The target is a tail protein from metagenomes, possibly a single domain of it: MANRMLRWYIEGQIGRPKTEVAGTHTLDVDYIPVRVAMTARIASKGDDSTIVDITADNVSIFSDRPALDSQNVKVWTTIPGNVIRKDSVMRLDIVQVANLTYCRDLTIELELSEA

The starting nanobody, numbered sequentially along its chain, is: EVQLVESGGGLVQPGGSLRLSCAASGRTSDIYLMAWFRQAPGQEREFVAGIFVKRGRTLYADSVRGRFTNSRDNSKNTLYLQMNSLRAEDTAVYYCAAIGERARYVTLKPESFDYWGQGTLVTVSS

In silico complex, binder last:
């Protein structure tokens, strides 16, 4: 059973909250989310993190949304093993941005395993 | 309608084993996921183990992974939970539950499950 990777890439400064920030992915079968990774080419500065959400048909897949701080360490977040049904539309949102300087060139990767 | 009936609970010493059974009857072709939940006194029901009926993929709560094995006999529509290396914290009423094929969102929380058994008590006591 091979895992599927969904990727979102946002070029430039991550400077404001925004919904649907790099297009969507539609699922071809049922999946269980496994892990999420969040990295930026250029780190933010300040006390606030860059926080994202991923939704399946407008419902968040996270109990705690992934956050990337000024240390810019690649984040791998264990997510609940909820089932996401075939034909769900997966969307990335920026929920919060950093407070001094913004991170740049953000990549989000979601690993899914077939249910 | 789907009916679920659990059996196999009982008293066991720590380190011991038990095998729970859940017999499903009625419109069992409509079942998407079967699962075991448990509830200790004063606690909410928690997910223990699940199995997708079609592909047989199994899911386990972290607290039971490696100790419990979920399996299903398709010819008898029976779900089994083999519980090994039992601990005092495994003491609970164990419930069989099922999600039907029409469910749009499937979470491992009790509110997502359409059908429930009556429960079987497992006591792990030294």
């Amino acid at each position: 059973m091979a895992n599927r990777m969904l990727r979102w890439y946002i070029e430039g400064q991550i400077g404001r909250p925004k919904t649907e920030v790099a297009g969507t992915h539609t699922l071809d079968v049922d999946y269980i989310p496994v892990r999420v990774a969040m990295t930026a080419r250029i780190a933010s500065k300040g006390d606030d993190s860059t926080i994202v959400d991923i939704t399946a048909d407008n419902v968040s897949i996270f109990s705690d949304r992934p956050a990337l701080d000024s240390q810019n360490v690649k984040v791998w977040t264990t997510i609940p093993g909820n089932v996401i049904r075939k034909d769900s539309v997966m969307r990335l949102d920026i929920v919060q941005v950093a407070n001094l300087t913004y991170c740049r060139d953000l990549t989000i990767e979601l690993e899914l395993s077939e249910a | 309608e789907v009916q679920l009936v659990e059996s196999g609970g009982g008293l066991v010493q720590p380190g011991g084993s038990l095998r729970l059974s859940c017999a499903a009857s009625g419109r069992t072709s409509d079942i998407y996921l079967m699962a075991w939940f448990r509830q200790a006194p004063g606690q909410e029901r928690e997910f223990v183990a699940g199995i997708f009926v079609k592909r047989g993929r199994t899911l386990y709560a972290d607290s039971v992974r490696g100790r419990f094995t979920n399996s299903r006999d398709n010819s008898k529509n029976t779900l089994y939970l083999q519980m090994n290396s039992l601990r005092a914290e495994d003491t609970a009423v164990y419930y069989c539950a099922a999600i039907g094929e029409r469910a749009r969102y499937v979470t491992l929380k009790p509110e997502s499950f359409d059908y429930w058994g009556q429960g079987t008590l497992v006591t792990v006591s030294s």

Every structure and binding effect here comes from computation rather than experiment.

## Positions 57 and 106

The first variant changes the binder's R to S at position 57 and V to W at position 106. Predicted affinity falls sharply. In the starting design, R57 in CDR2 hydrogen-bonds to target S113 and the E114 backbone and rests against A115. V106 in CDR3 pairs backbone to backbone with target V83 and packs against it. The variant has no reliable pose, so its contacts are unknown. Serine may be too short, or tryptophan too bulky.

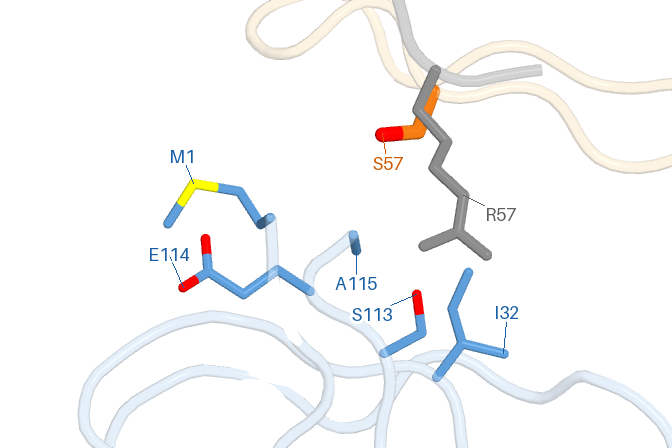
R to S at position 57 beside target I32 and S113 to A115, with the old side chain gray, the new one orange and target residues blue. Each close-up shows one of several predicted models, with close polar atoms joined by dashes; only those that persist from model to model count as bonds in the text.

## Positions 55 and 57

With R to F at position 55 and R to K at position 57, the nanobody is expected to be a much weaker binder. R55, also in CDR2, normally lies against target E114 and A115 and hydrogen-bonds to their backbone. Phenylalanine's side chain cannot do this, and lysine keeps arginine's charge but offers fewer bonding geometries. These remain inferences, since no dependable complex emerges.

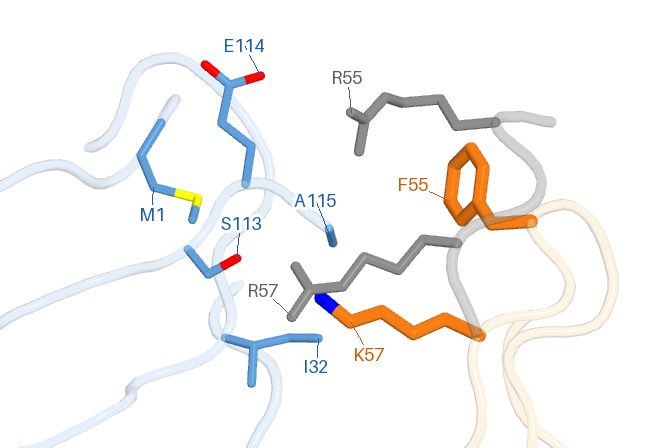
R to F at position 55 and R to K at position 57, with target I32, E114 and A115.

## Positions 32, 55 and 108

Next come Y to T at position 32, R to M at position 55 and L to T at position 108. Predicted binding is greatly reduced. The binder's Y32, in CDR1, hydrogen-bonds to target D30 and covers V83 and R85, while L108 in CDR3 only grazes G81 and N82. The new pose is uncertain, but losing both an aromatic ring and R55's polar tip could be costly.

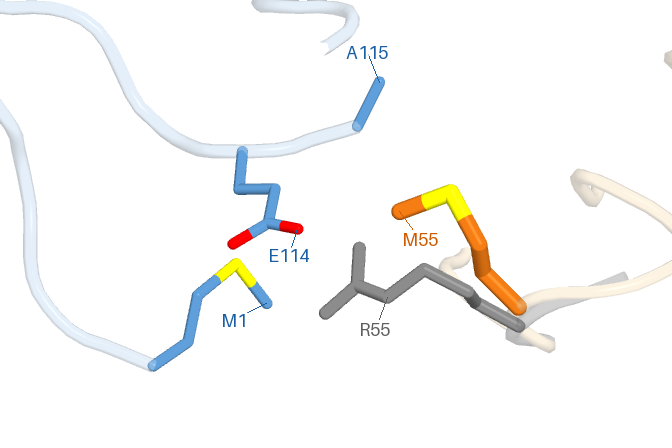
R to M at position 55, laid onto the earlier pose near target M1, E114 and A115.

## Positions 104, 105 and 108

Within CDR3, R to P at position 104, Y to F at position 105 and L to M at position 108 are together predicted to be harmful. R104 forms a salt bridge with target D57, whereas Y105 and L108 merely brush the surface. Proline removes that charge and constrains the loop, a plausible cause, though the variant cannot be placed with confidence.

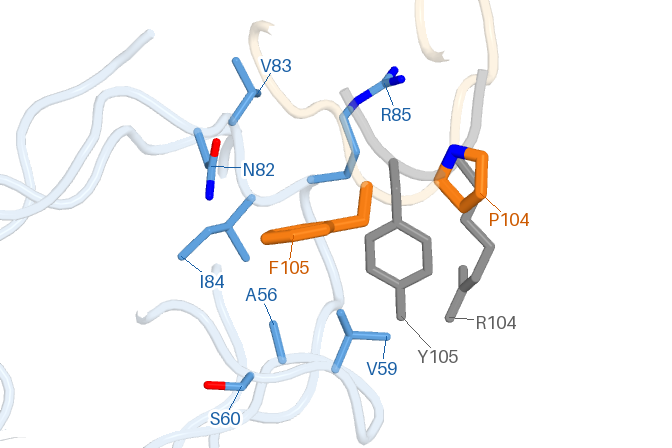
R to P at position 104 and Y to F at position 105, near target A56, V59 and R85.

## Positions 55, 57 and 108

This variant carries R to Y at position 55, R to P at position 57 and L to G at position 108. It is predicted to be severely damaging. No trustworthy pose remains. Both arginines that bond to the target's C-terminal end are gone, and proline and glycine may also disturb their loops.

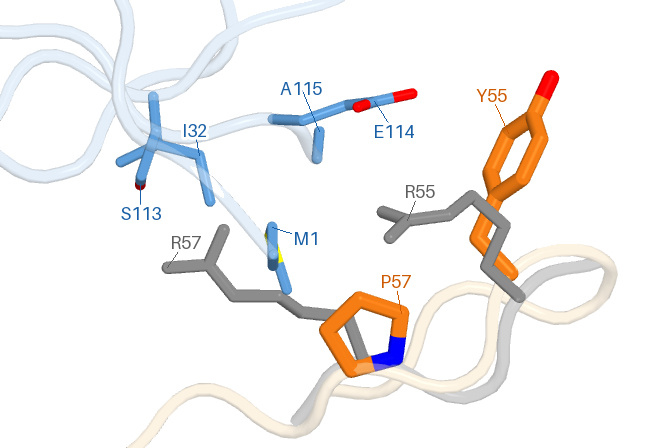
R to Y at position 55 and R to P at position 57, laid onto the earlier pose by target S113 to A115.

## Positions 108 and 114

The binder now takes L to F at position 108 and D to S at position 114. Predicted affinity rises substantially. Where leucine made only glancing contact, F108 packs against target G81 and V83. A flat ring suits a surface left open by glycine's lack of a side chain. Elsewhere, R55 gains a salt bridge with target E114, and R104 loses its bridge to target D57. Binder position 114 has no lasting contact before or after, so the ring is the likelier contributor, though it is not tested alone. Both mutations enter the running best.

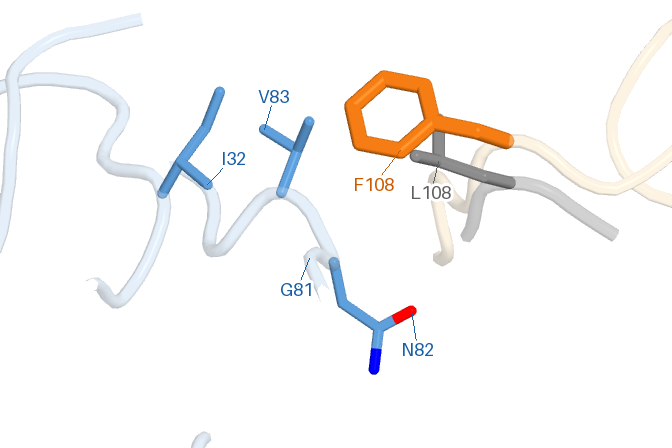
L to F at position 108, with target I32, G81, N82 and V83.

## Positions 52 and 107

After F to I at position 52 and T to H at position 107, predicted binding is essentially unchanged. F52 in CDR2 touches target I32, V83 and A115, while isoleucine keeps only A115. H107 skims target G81 and N82, where threonine sat against N82. New packing by binder Y32, R55 and R57 may offset these losses. Neither mutation is kept.

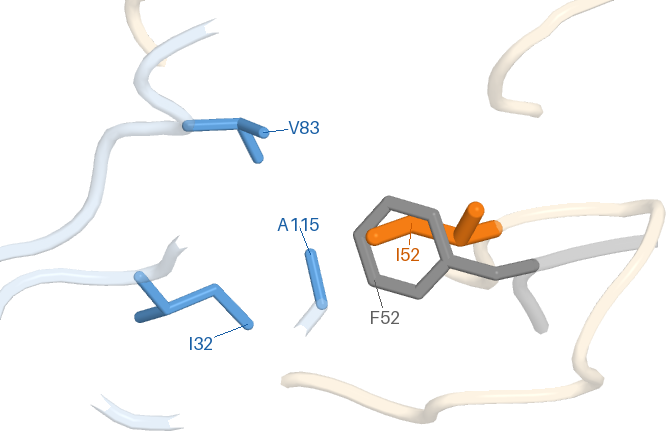
F to I at position 52, with target I32, V83 and A115.

## Positions 32, 52 and 57

Combining Y to R at position 32, F to V at position 52 and R to G at position 57 is predicted to be very harmful. The model finds no convincing arrangement. Arginine at 32 would bring positive charge near target R85, valine would cover less of the hydrophobic patch, and glycine gives up R57's side-chain bonds. Any of these could matter.

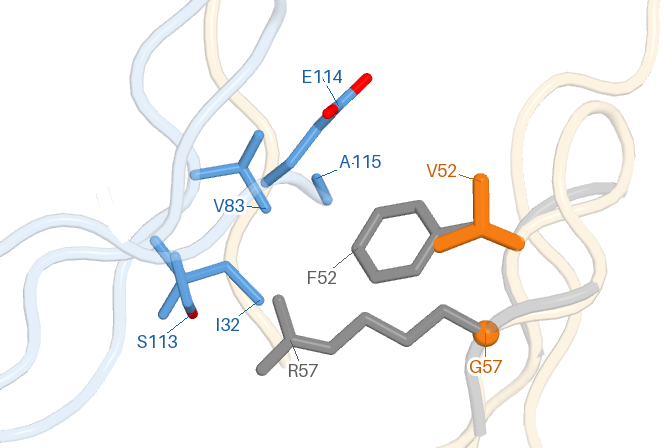
F to V at position 52 and R to G at position 57, laid onto the earlier pose near target I32, V83 and A115.

## Positions 104 and 108

R to G at position 104 and F to K at position 108 give what is expected to be a far weaker binder. R104's light touch on target R85 disappears. K108 just reaches target G81 and loses V83, suggesting that a flexible, charged chain replaces the ring poorly. Glycine may also loosen CDR3.

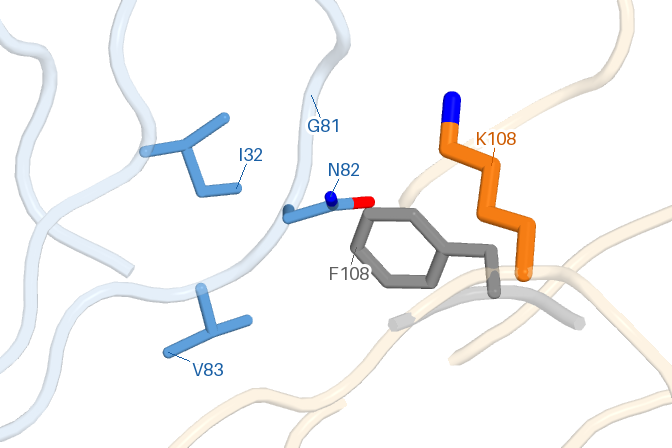
F to K at position 108, with target G81, N82 and V83.

## Positions 52, 104 and 108

Here we have F to Y at position 52, R to K at position 104 and F to L at position 108. Predicted affinity drops steeply. The substitutions look conservative, yet the pose becomes unreliable. Tyrosine adds a hydroxyl near hydrophobic target I32 and V83, and leucine returns position 108 to a residue that previously made little contact.

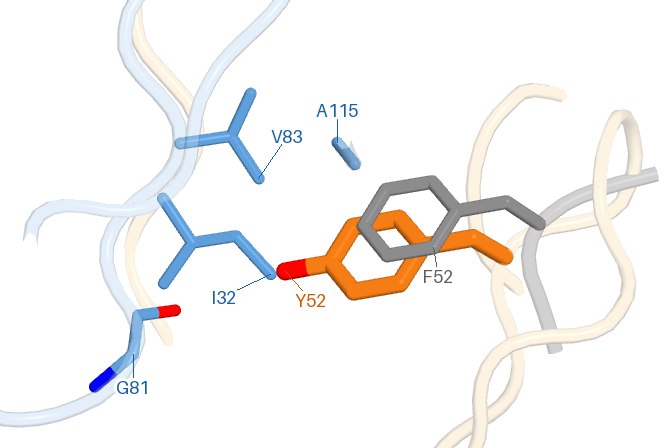
F to Y at position 52, with target I32, V83 and A115.

## Positions 57 and 108

With R to D at position 57 and F to Q at position 108, predicted binding is strongly reduced. There is no secure pose to inspect. Aspartate would put a short, negative side chain near acidic target E114, while glutamine trades the ring on target G81 and V83 for a polar group.

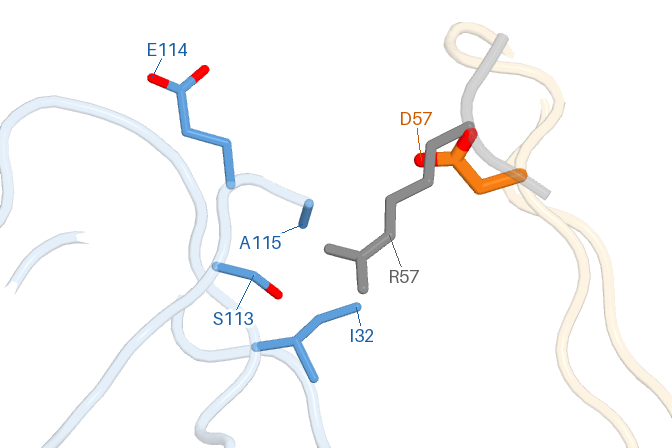
R to D at position 57, with target I32 and S113 to A115.

## Positions 52, 59 and 108

F to I at position 52, L to I at position 59 and F to V at position 108 are jointly predicted to be damaging. I52 again retains only target A115. Binder I59 keeps leucine's contact with target I32 and adds G81, but V108 hardly reaches G81 and N82. Binder R57 and V106 gain some packing. Since I52 was tolerated in an earlier pair, the lost ring at 108 is a reasonable suspect.

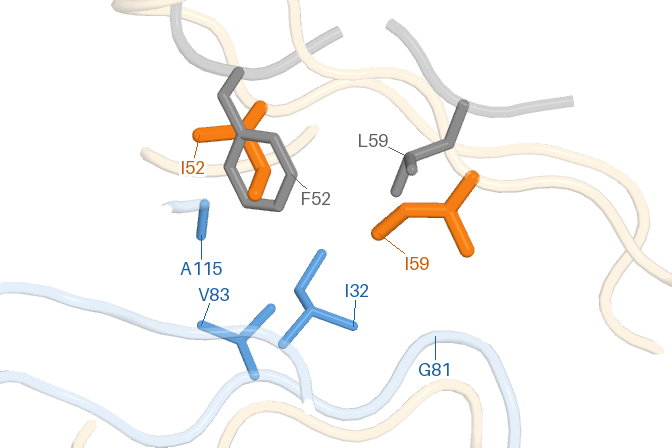
F to I at position 52 and L to I at position 59, with target I32, G81 and V83.

## Positions 52, 107 and 108

The next mutations are F to W at position 52, T to S at position 107 and F to Y at position 108. Predicted affinity falls a long way. Tryptophan might crowd target I32, V83 and A115, serine offers target N82 less surface, and tyrosine's hydroxyl may fit poorly near G81. With the pose in doubt, we cannot separate these possibilities.

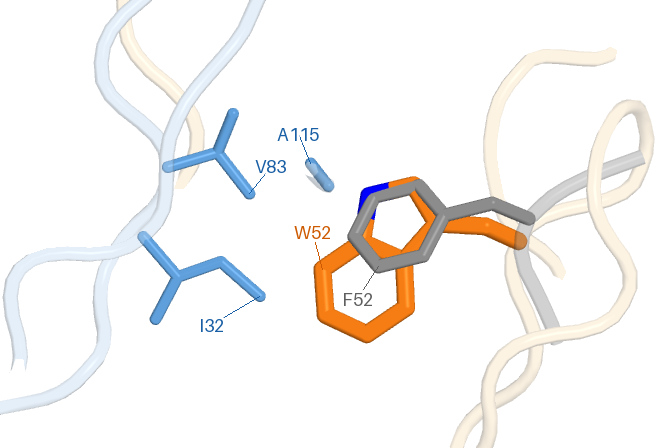
F to W at position 52, with target I32, V83 and A115.

## Positions 55 and 105

Changing R to D at position 55 and Y to N at position 105 is predicted to be highly damaging. In the running best, R55 makes a salt bridge with target E114 and a hydrogen bond to the A115 backbone, while Y105 has no persistent contact. Although the variant's placement is unresolved, charge repulsion at 55 is a natural explanation.

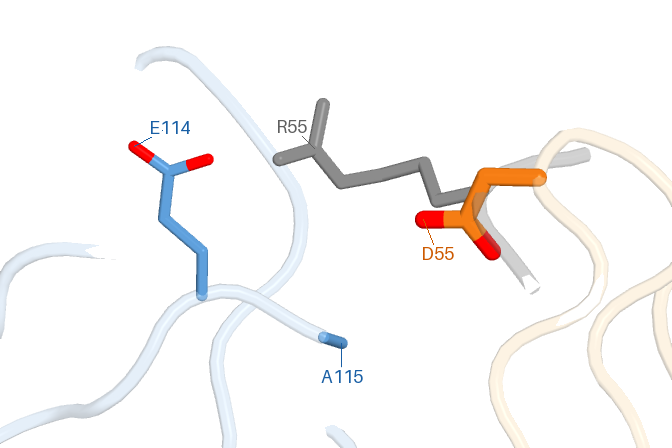
R to D at position 55, with target E114 and A115.

## Positions 32 and 105

With Y to F at position 32 and Y to H at position 105, predicted binding is improved. F32 gives up the hydrogen bond to target D30 but packs against D30, V83 and R85, suggesting that the ring matters more than the hydroxyl. The smaller H105 settles against target V59, where tyrosine had no stable contact. R104 also regains its salt bridge to target D57, and F108 adds contact with N82. Both mutations are carried forward, with their separate shares unknown.

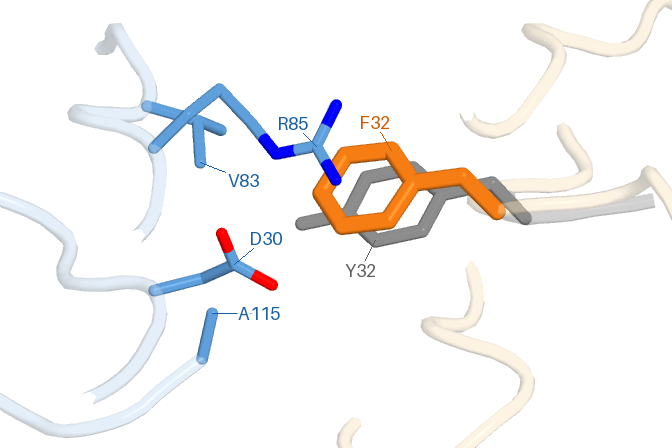
Y to F at position 32, with target D30, V83 and R85.

## Positions 52, 54 and 107

F to I at position 52, K to R at position 54 and T to H at position 107 are together predicted to be advantageous. I52 holds target V83 and A115 but releases I32. H107, replacing a weakly engaged threonine, hydrogen-bonds to the target's S60 backbone and packs against I61 and N82. Binder R104 now pairs with the backbone of target R85, H105 reaches I61, and R55 packs against A115. The contacts of F32 with D30, R104 with D57 and V106's packing with V83 are lost.

The mutations at 52 and 107 were neutral as a pair earlier. The difference could come from the F32 and H105 background or from R54, although position 54 makes no consistent target contact. All three join the running best.

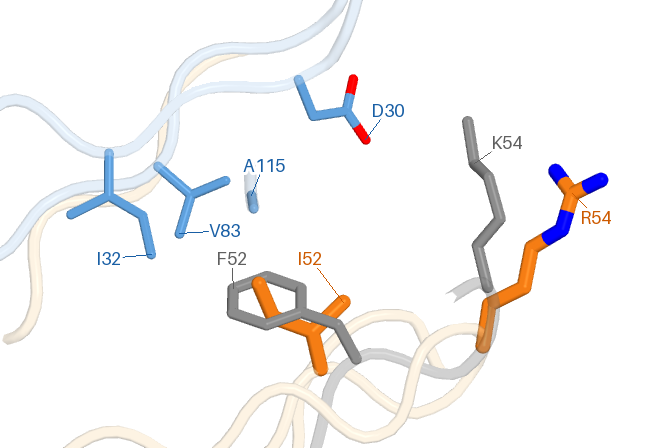
F to I at position 52 and K to R at position 54, with target D30, I32, V83 and A115.

## Positions 104 and 105

R to F at position 104 and H to F at position 105 are expected to make a much weaker binder. R104 lies along target R85, pairs with its backbone, and hydrogen-bonds to S88 and the K86 backbone. F104 keeps none of this. H105 nestles among target V59, I61, N82 and I84 and hydrogen-bonds to N82, whereas F105 only brushes V83 and R85. H107 also loses its packing on N82, though F32 regains D30. This stretch appears to need polar groups as well as bulk.

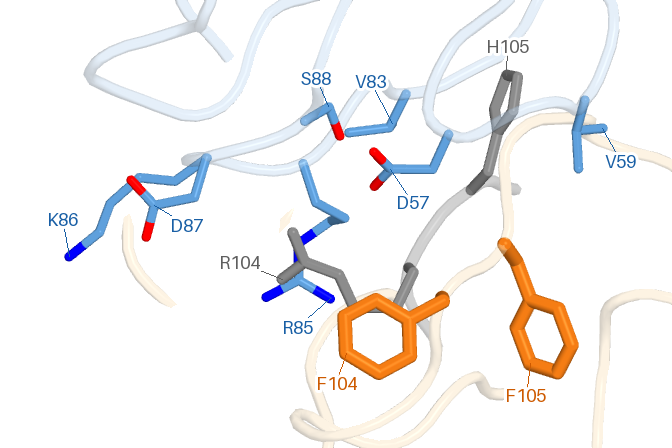
R to F at position 104 and H to F at position 105, with target V59, R85, K86 and S88.

## What the target wants

The best design overall carries F32, I52, R54, H105, H107, F108 and S114. It has a confidently modelled interface and is expected to be a far stronger binder than the start.

Its sequence is: EVQLVESGGGLVQPGGSLRLSCAASGRTSDIFLMAWFRQAPGQEREFVAGIIVRRGRTLYADSVRGRFTNSRDNSKNTLYLQMNSLRAEDTAVYYCAAIGERARHVHFKPESFSYWGQGTLVTVSS

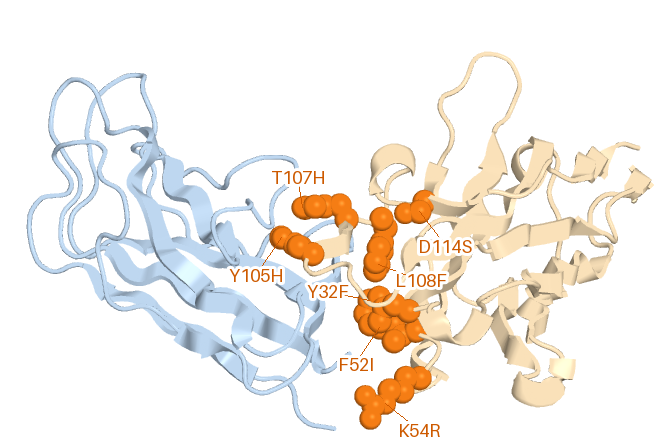
The final complex, with the target pale blue, the binder pale orange and side chains that differ from the start as orange spheres.

The predictions favor a CDR3 that follows target G81 to R85, with backbone hydrogen bonds from binder positions 103, 104, 106 and 108, and a salt bridge from E101 to target R85. They favor arginine at 104, histidines at 105 and 107 for combined packing and hydrogen bonding around target I61 and N82, and phenylalanine at 108 over G81 and V83. Hydrophobic side chains at binder positions 32, 52 and 59 cover target V83, A115 and I32, while arginines at 55 and 57 hold the target's C-terminal end.

The predictions disfavor replacing those two arginines, especially with acids, giving up F108, or putting phenylalanine at both 104 and 105. Because every variant changes several residues, these preferences are firmer for the combinations than for any single mutation.